# Nanobody design against UPF0235 protein J7497_12175

The target was the bacterial UPF0235 protein J7497_12175: MAHENIRGNILNVRVTPRASSNRIQVIEQPDGTQLIRVYVTVPPEDGKANDAVIKLLAKELDIAQSSLTILSGHTSRNKKIRML

The starting nanobody, numbered sequentially along its chain, was: QVQLVESGGGVVQPGRSLRLSCAASGSFFGLLPMGWYRQAPGKQRELVASISGSGSSTNYADSVKGRFTISRDNSKNTMYLQMNSLKPEDTAVYYCYALLKLLTVSGGLNSKDYWGQGTQVTVSS

Predicted starting complex, target first:
């Protein structure tokens, strides 16, 4: 059968680039899921924000950066990031 | 891995108080919903108390209502359990936990539980 599902858990992430500090907030949404607001000091250009988001999440989760994959929202502040 | 470190356990007489602390590693895990489970000898682990990430919502097992108070100080990434009027039945290993709620790729809901090593509380005369 040709249908494959991507395995793993999804983080809903909202990114604020050019923030005053690197930090994270966790906001519980009405549907019971969590929105993870990630603030990074770097500008959004040239993938800098995406790199900083992955670094900060990996550090805070104490996992390898390779365990995190941006599945959607590469050019958006709203991202879905798979955590293996 | 996430580190949750409990402290404050010990041996006390019935009627006395103890305060447990659970320090979460990093600011991310200090923002998650958290709580306490306990496991007495020969028994299954049971929920004692839980607290939302903001600290605005709490829940307690019936056996501890009115005696135990859960709280958190998010500036210190630390959760507390104030245990008053302790009884021999409260003797157990107490575990801190934190909960990350996630979506699956297919759109379902999943969660990931993080646990501390536990701290012994013994209430005996």
């Amino acid at each position: 059968m040709a249908h494959e599902n991507i395995r793993g858990n999804i983080l809903n992430v909202r990114v604020t680039p050019r923030a005053s500090s690197n930090r994270i907030q966790v906001i519980e949404q009405p549907d019971g899921t969590q929105l993870i607001r990630v603030y990074v000091t770097v500008p959004p250009e040239d993938g800098k924000a995406n790199d900083a988001v992955i670094k900060l999440l990996a550090k805070e989760l104490d996992i390898a950066q390779s365990s995190l994959t941006i599945l959607s929202g590469h050019t958006s502040r709203n991202k879905k990031i798979r955590m293996l | 891995q996430v580190q949750l470190v409990e402290s404050g356990g010990g041996v006390v007489q019935p009627g006395r108080s103890l305060r447990l602390s659970c320090a979460a590693s990093g600011s991310f895990f200090g923002l998650l919903p958290m709580g306490w489970y306990r496991q007495a000898p020969g028994k299954q682990r049971e929920l004692v108390a839980s607290i939302s990430g903001s600290g605005s919502s709490t829940n307690y097992a019936d056996s501890v209502k009115g005696r135990f108070t859960i709280s958190r100080d998010n500036s210190k990434n630390t959760m507390y359990l104030q245990m008053n009027s302790l009884k021999p039945e409260d003797t157990a290993v107490y575990y801190c936990y934190a909960l990350l709620k996630l979506l699956t790729v297919s759109g379902g809901l999943n969660s990931k539980d993080y646990w501390g090593q536990g701290t012994q509380v013994t209430v005996s005369s």

All structures and outcomes here came from computational prediction, and none was measured in an assay.

Variant 1. K101L and V105D, in CDR3 of the starting design, gave a predicted loss. One mutation removed a positive charge and the other added a negative one. Neither this variant nor its parent could be placed reliably on the target, so contacts offered no explanation. The starting design remained the incumbent.

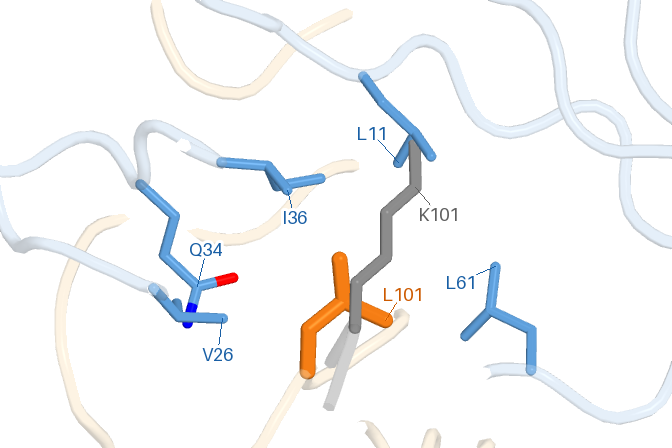
K101L near target L11, V26 and Q34, with the old binder overlaid on the new pose (old side chain gray, new one orange, target residues blue). These views use one predicted model apiece and draw its polar contacts as dashes; the text goes by what most predictions agree on, which may be fewer bonds.

Variant 2. With L100K and K101H in CDR3, predicted binding was weaker than for the starting design. The pair effectively moved a lysine back one position, giving up a leucine and adding a histidine. The binding mode stayed uncertain, leaving the loss unexplained, and neither mutation was kept.

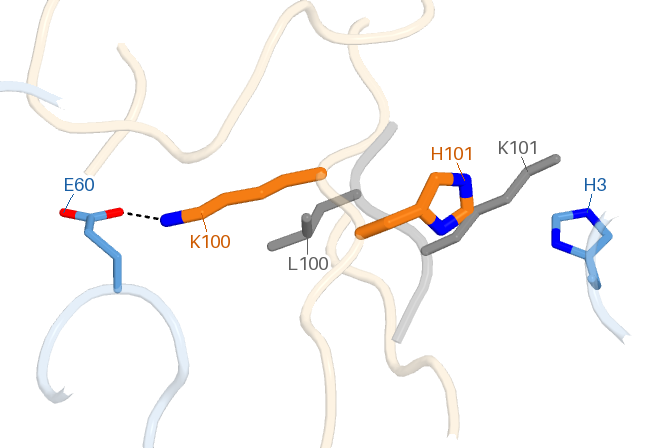
L100K and K101H near target H3 and E60, with the old binder overlaid on the new pose.

Variant 3. L103T and V105E in CDR3 produced a large predicted gain, and a defined pose emerged. Binder T103 paired its backbone with that of target strand residue I10, hydrogen-bonded to target N12 and lay against target T33. Binder E105 rested on target I10 and formed a salt bridge with target R82. Polar side chains probably suited this partly polar surface better than the hydrophobic originals, although neither mutation was tested alone. This variant became the incumbent.

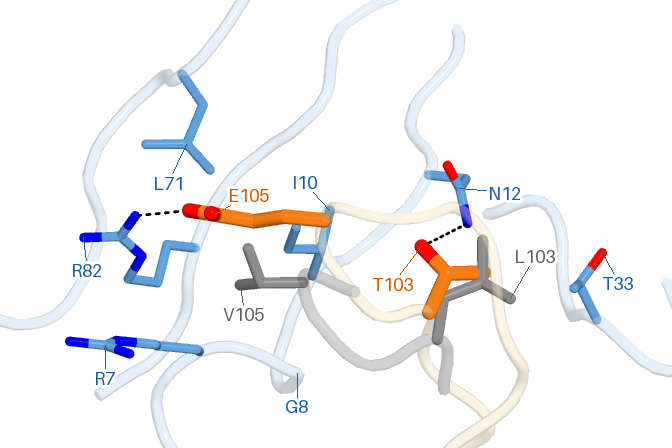
L103T and V105E with target I10, N12, T33 and R82.

Variant 4. The CDR3 pair S111T and K112Q was disfavored by the calculation and dropped. Position 111 made no consistent target contact as either residue. Binder K112 had lain against target M83, whereas glutamine only grazed target M83 and N9. Although binder S27 gained a hydrogen bond to target E60, the bonds from binder T103 to target N12 and from binder N110 to the target G8 backbone disappeared, suggesting a looser CDR3.

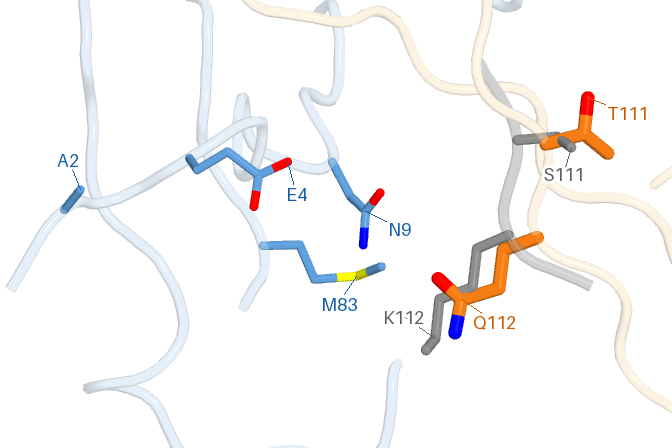
S111T and K112Q with target A2, E4, N9 and M83.

Variant 5. After L32Q in CDR1 and L102G in CDR3, predicted affinity fell sharply. In the incumbent, L32 had touched target V26, and L102 had lain along target strand residues N9, I10 and L11. The variant had no dependable pose and was discarded. Lost hydrophobic packing was a plausible cause, perhaps compounded by the flexibility of glycine.

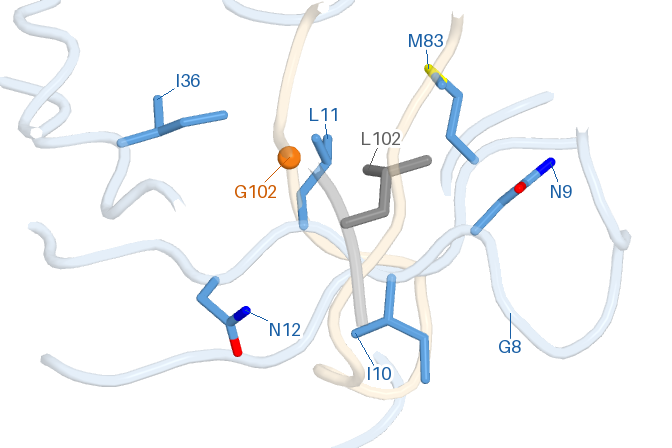
L102G near target N9, I10 and L11, with the variant overlaid on the earlier pose.

Variant 6. F28I in CDR1 and L99E in CDR3 made predicted binding much stronger. Binder F28 had contacted target I24, V26, I36, E60 and L61; the smaller isoleucine kept I24 and E60, including its backbone hydrogen bond to E60. Binder position 99 lost its backbone bond to target Q34 and found no stable partner. The pose shifted, bringing binder V2 against target E60 and letting binder S27 meet target R23 and bond to the target I24 backbone. This reseating may have mattered more than either side chain's own contacts. Both mutations joined L103T and V105E in the new incumbent.

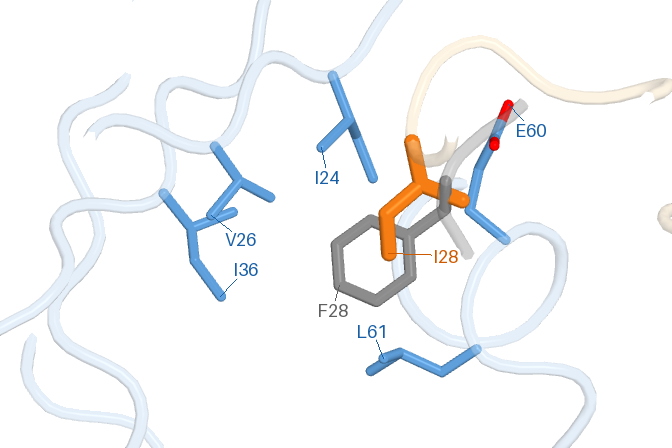
F28I with target I24, V26, I36, E60 and L61.

Variant 7. L100D and N110D, both in CDR3, led to a large predicted loss against that incumbent. Binder L100 had covered target V26, and binder N110 had hydrogen-bonded to target N9. With the aspartates, no convincing pose remained. A carboxylate beside a nonpolar valine was probably costly, though the mutation at 110 could also have contributed. Neither was retained.

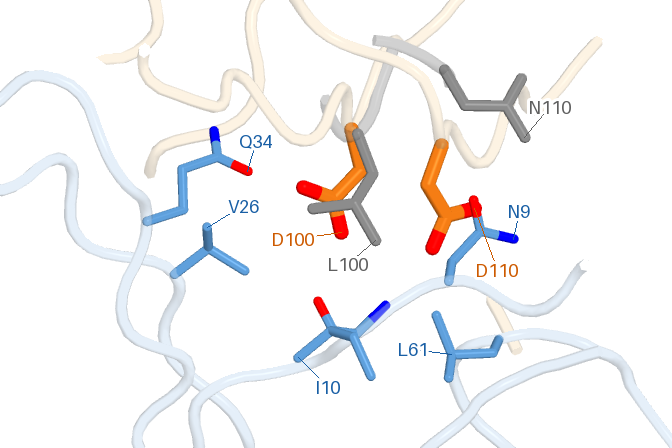
L100D and N110D near target N9 and V26, with the variant overlaid on the earlier pose.

Variant 8. K101Y and Y114L in CDR3 were strongly disfavored by the calculation. Binder K101 had only brushed target Q34, whereas Y101 lay against target Q25 and I27 and paired its backbone with target V26 and E28. These contacts belonged to a different pose, in which L114 lacked the hydrogen bond from binder Y114 to the target E60 backbone. A well-engaged tyrosine apparently did not make up for the arrangement it replaced, and the incumbent stood.

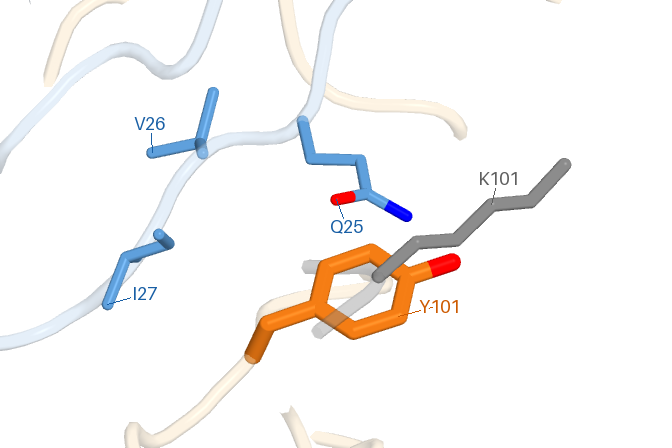
K101Y near target Q25, V26 and I27, with the old binder overlaid on the new pose.

Variant 9. With L102R and E105L in CDR3, predicted binding was far weaker, and the pair was rejected. Binder L102 had contacted target N9 and M83, while binder E105 had bonded to the target G8 backbone and rested against target I10 and R82. The variant could not be positioned reliably. Putting a charge at a packing position and a hydrocarbon at a polar one may have mismatched both sites.

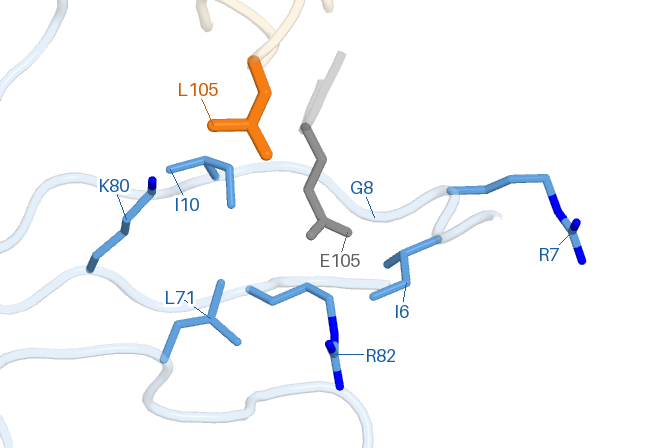
E105L near target G8, I10 and R82, with the variant overlaid on the earlier pose.

Variant 10. S27L in CDR1 and Y114F in CDR3 lowered predicted affinity. Each removed a hydroxyl group. Binder L27 touched target N22, I24, L56 and E60 and kept its backbone bond to E60, but lost the serine's side-chain bonds to I24 and E60. Binder F114 met target L61 instead of bonding to the E60 backbone. The added packing, and a new salt bridge from binder K101 to target E28, seemed insufficient compensation. The incumbent was unchanged.

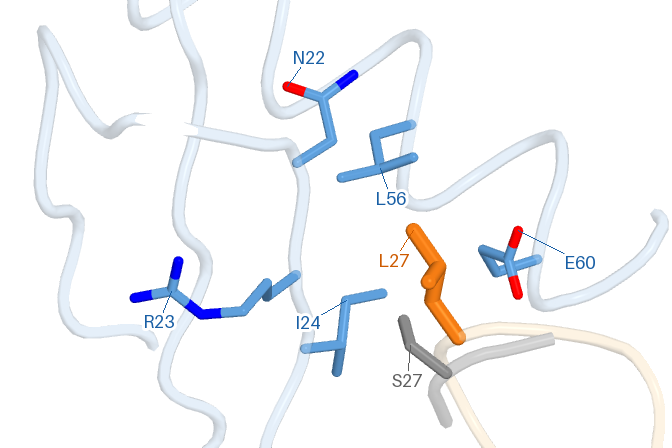
S27L with target N22, R23, I24, L56 and E60.

Variant 11. L31E in CDR1 and L102I in CDR3 brought a large predicted loss and were set aside. The incumbent's L31 had leaned on target Q25, and its L102 on target N9 and M83, but the variant's placement was unresolved. Either the new charge at 31 or the branching of isoleucine close to the backbone could have disturbed the fit.

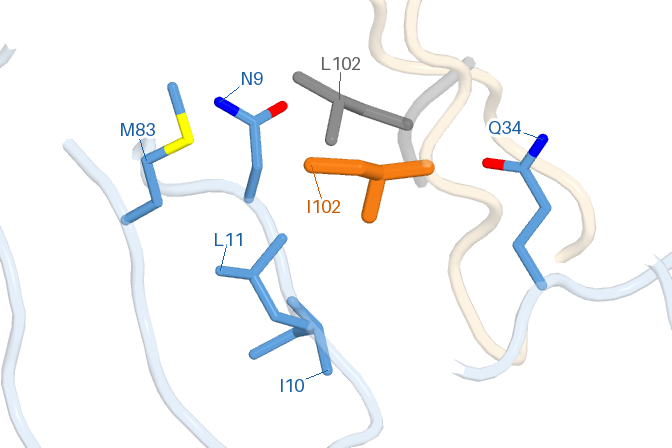
L102I near target N9, L11 and M83, with the variant overlaid on the earlier pose.

Variant 12. When CDR1 received S27Y and L31I, predicted affinity fell steeply. Binder Y27 retained only its backbone bond to target E60, while binder I31 reached target V26 as well as Q25. The pose moved: binder V2 left target E60, binder L100 traded target V26 for L11, and binder E105 lost its backbone pairing with target G8. Tyrosine was probably too bulky to reproduce the serine's close hydrogen bonds. The incumbent stayed.

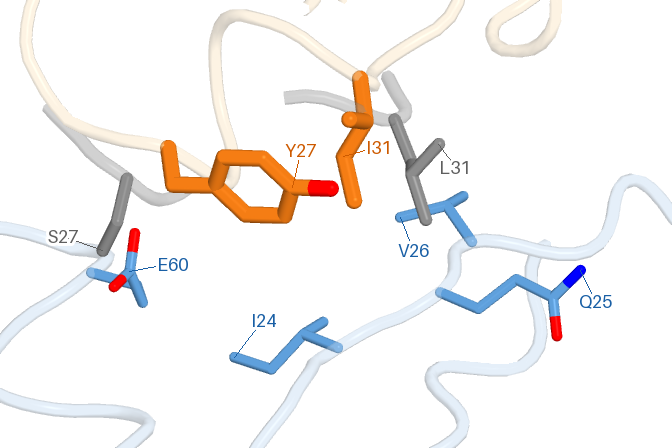
S27Y and L31I near target I24, Q25, V26 and E60, with the old binder overlaid on the new pose.

Variant 13. I28Y in CDR1 with K112V in CDR3 was heavily disfavored by the calculation and went no further. Binder I28 had sat against target I24 and E60, and binder K112 had touched target M83 while bonding to the target L61 backbone. No trustworthy pose was found. Tyrosine may have crowded the site at 28, and valine had neither the reach nor the amino group of lysine.

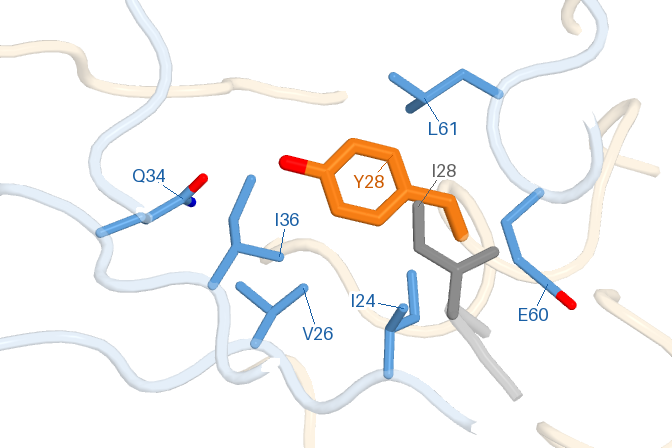
I28Y with target I24, V26, E60 and L61.

Variant 14. I28P and L31F in CDR1 left predicted binding much weaker. Both positions kept their packing partners, target I24 and E60 for P28 and target Q25 for F31. However, the backbone bond from position 28 to target E60 vanished, consistent with proline's missing amide hydrogen. Neighboring binder S27 also lost its contact with target R23 and its bond to the target I24 backbone. Disrupted hydrogen bonding was a likely cause, and the incumbent held.

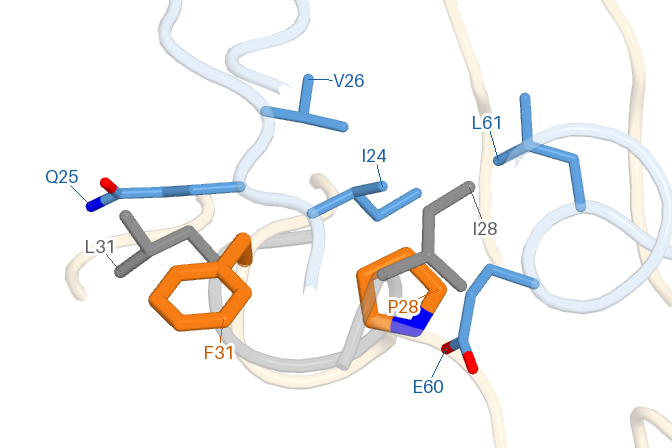
I28P and L31F with target I24, Q25 and E60.

Variant 15. T104I and E105Q in CDR3 resulted in a large predicted loss and were not adopted. Binder T104 had only skimmed target G8, N9 and I10, whereas binder E105 had bonded to target G8 and lain beside target R82. The variant lacked a clear binding mode. Neutralizing glutamate near an arginine may have removed a useful attraction, though a cost from isoleucine could not be excluded.

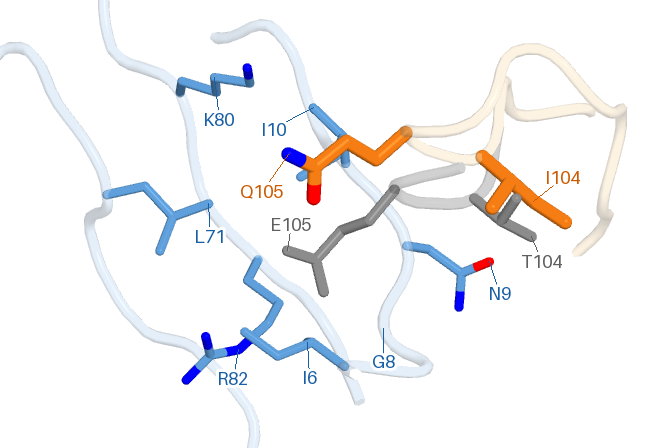
T104I and E105Q near target G8, I10 and R82, with the variant overlaid on the earlier pose.

Variant 16. With L100S and E105Q in CDR3, predicted affinity fell far below the incumbent's, and the pair was dropped. Serine removed the nonpolar bulk that had covered target V26, and glutamine again removed the charge near target R82. The pose became uncertain. The repeated loss cast further suspicion on E105Q without isolating its effect.

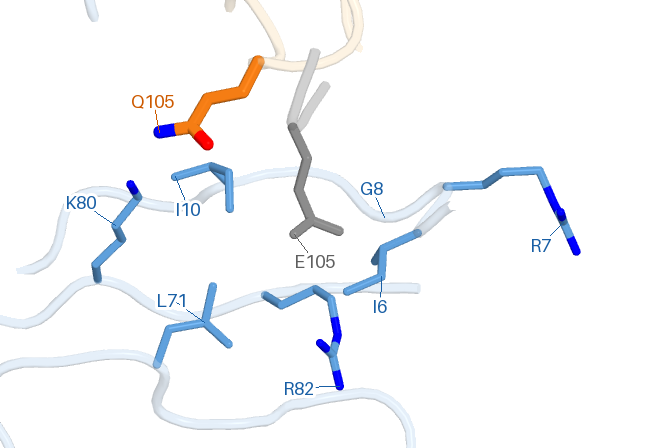
E105Q near target G8, I10 and R82, with the variant overlaid on the earlier pose.

The best design overall was variant 6, carrying F28I, L99E, L103T and V105E. Its predicted binding was much stronger than the starting design's, and its interface was modelled with moderate confidence.

Its sequence was: QVQLVESGGGVVQPGRSLRLSCAASGSIFGLLPMGWYRQAPGKQRELVASISGSGSSTNYADSVKGRFTISRDNSKNTMYLQMNSLKPEDTAVYYCYAELKLTTESGGLNSKDYWGQGTQVTVSS

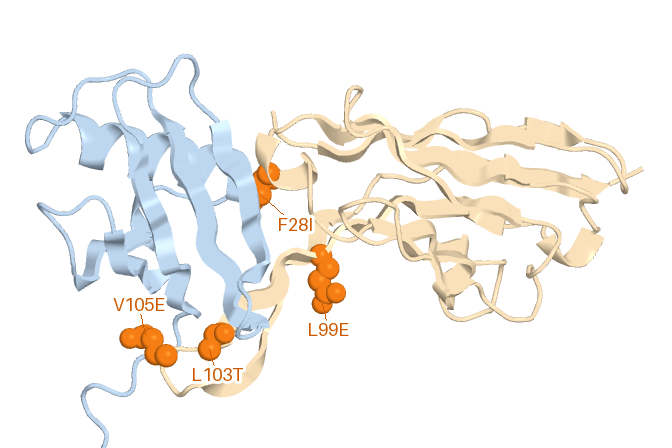
The whole final complex, with the target pale blue, the binder pale orange and the side chains that differ from the start as orange spheres.

The predictions favored a binder that combined hydrogen bonds to the target's backbone with compact aliphatic packing. Because all mutations came in pairs, the preferences at single positions remained inferences. Around target I24 and helix residue E60, they favored a small hydroxyl-bearing serine at binder position 27 and isoleucine, with its free backbone amide, at 28. Binder V2, Y114 and K112 supported this patch, the latter two by bonding to the backbone of target E60 and L61, respectively. Leucines at binder positions 31, 32 and 100 covered target Q25 and V26.

Along target G8 to I10, the predictions favored leucine at binder position 102, threonine at 103 with its backbone paired to the strand, glutamate at 105 near target R82, and asparagine at 110 bonded to target N9. Negative charge at 105 was no guarantee, since aspartate there, alongside K101L, gave a predicted loss. The calculation disfavored variants with bulky residues at 27, tyrosine or proline at 28, polar residues at 32 or 100, or any tested replacement of L31, K101, L102 or E105. It also disfavored those lacking the K112 amino group or the Y114 hydroxyl, even when new contacts formed elsewhere.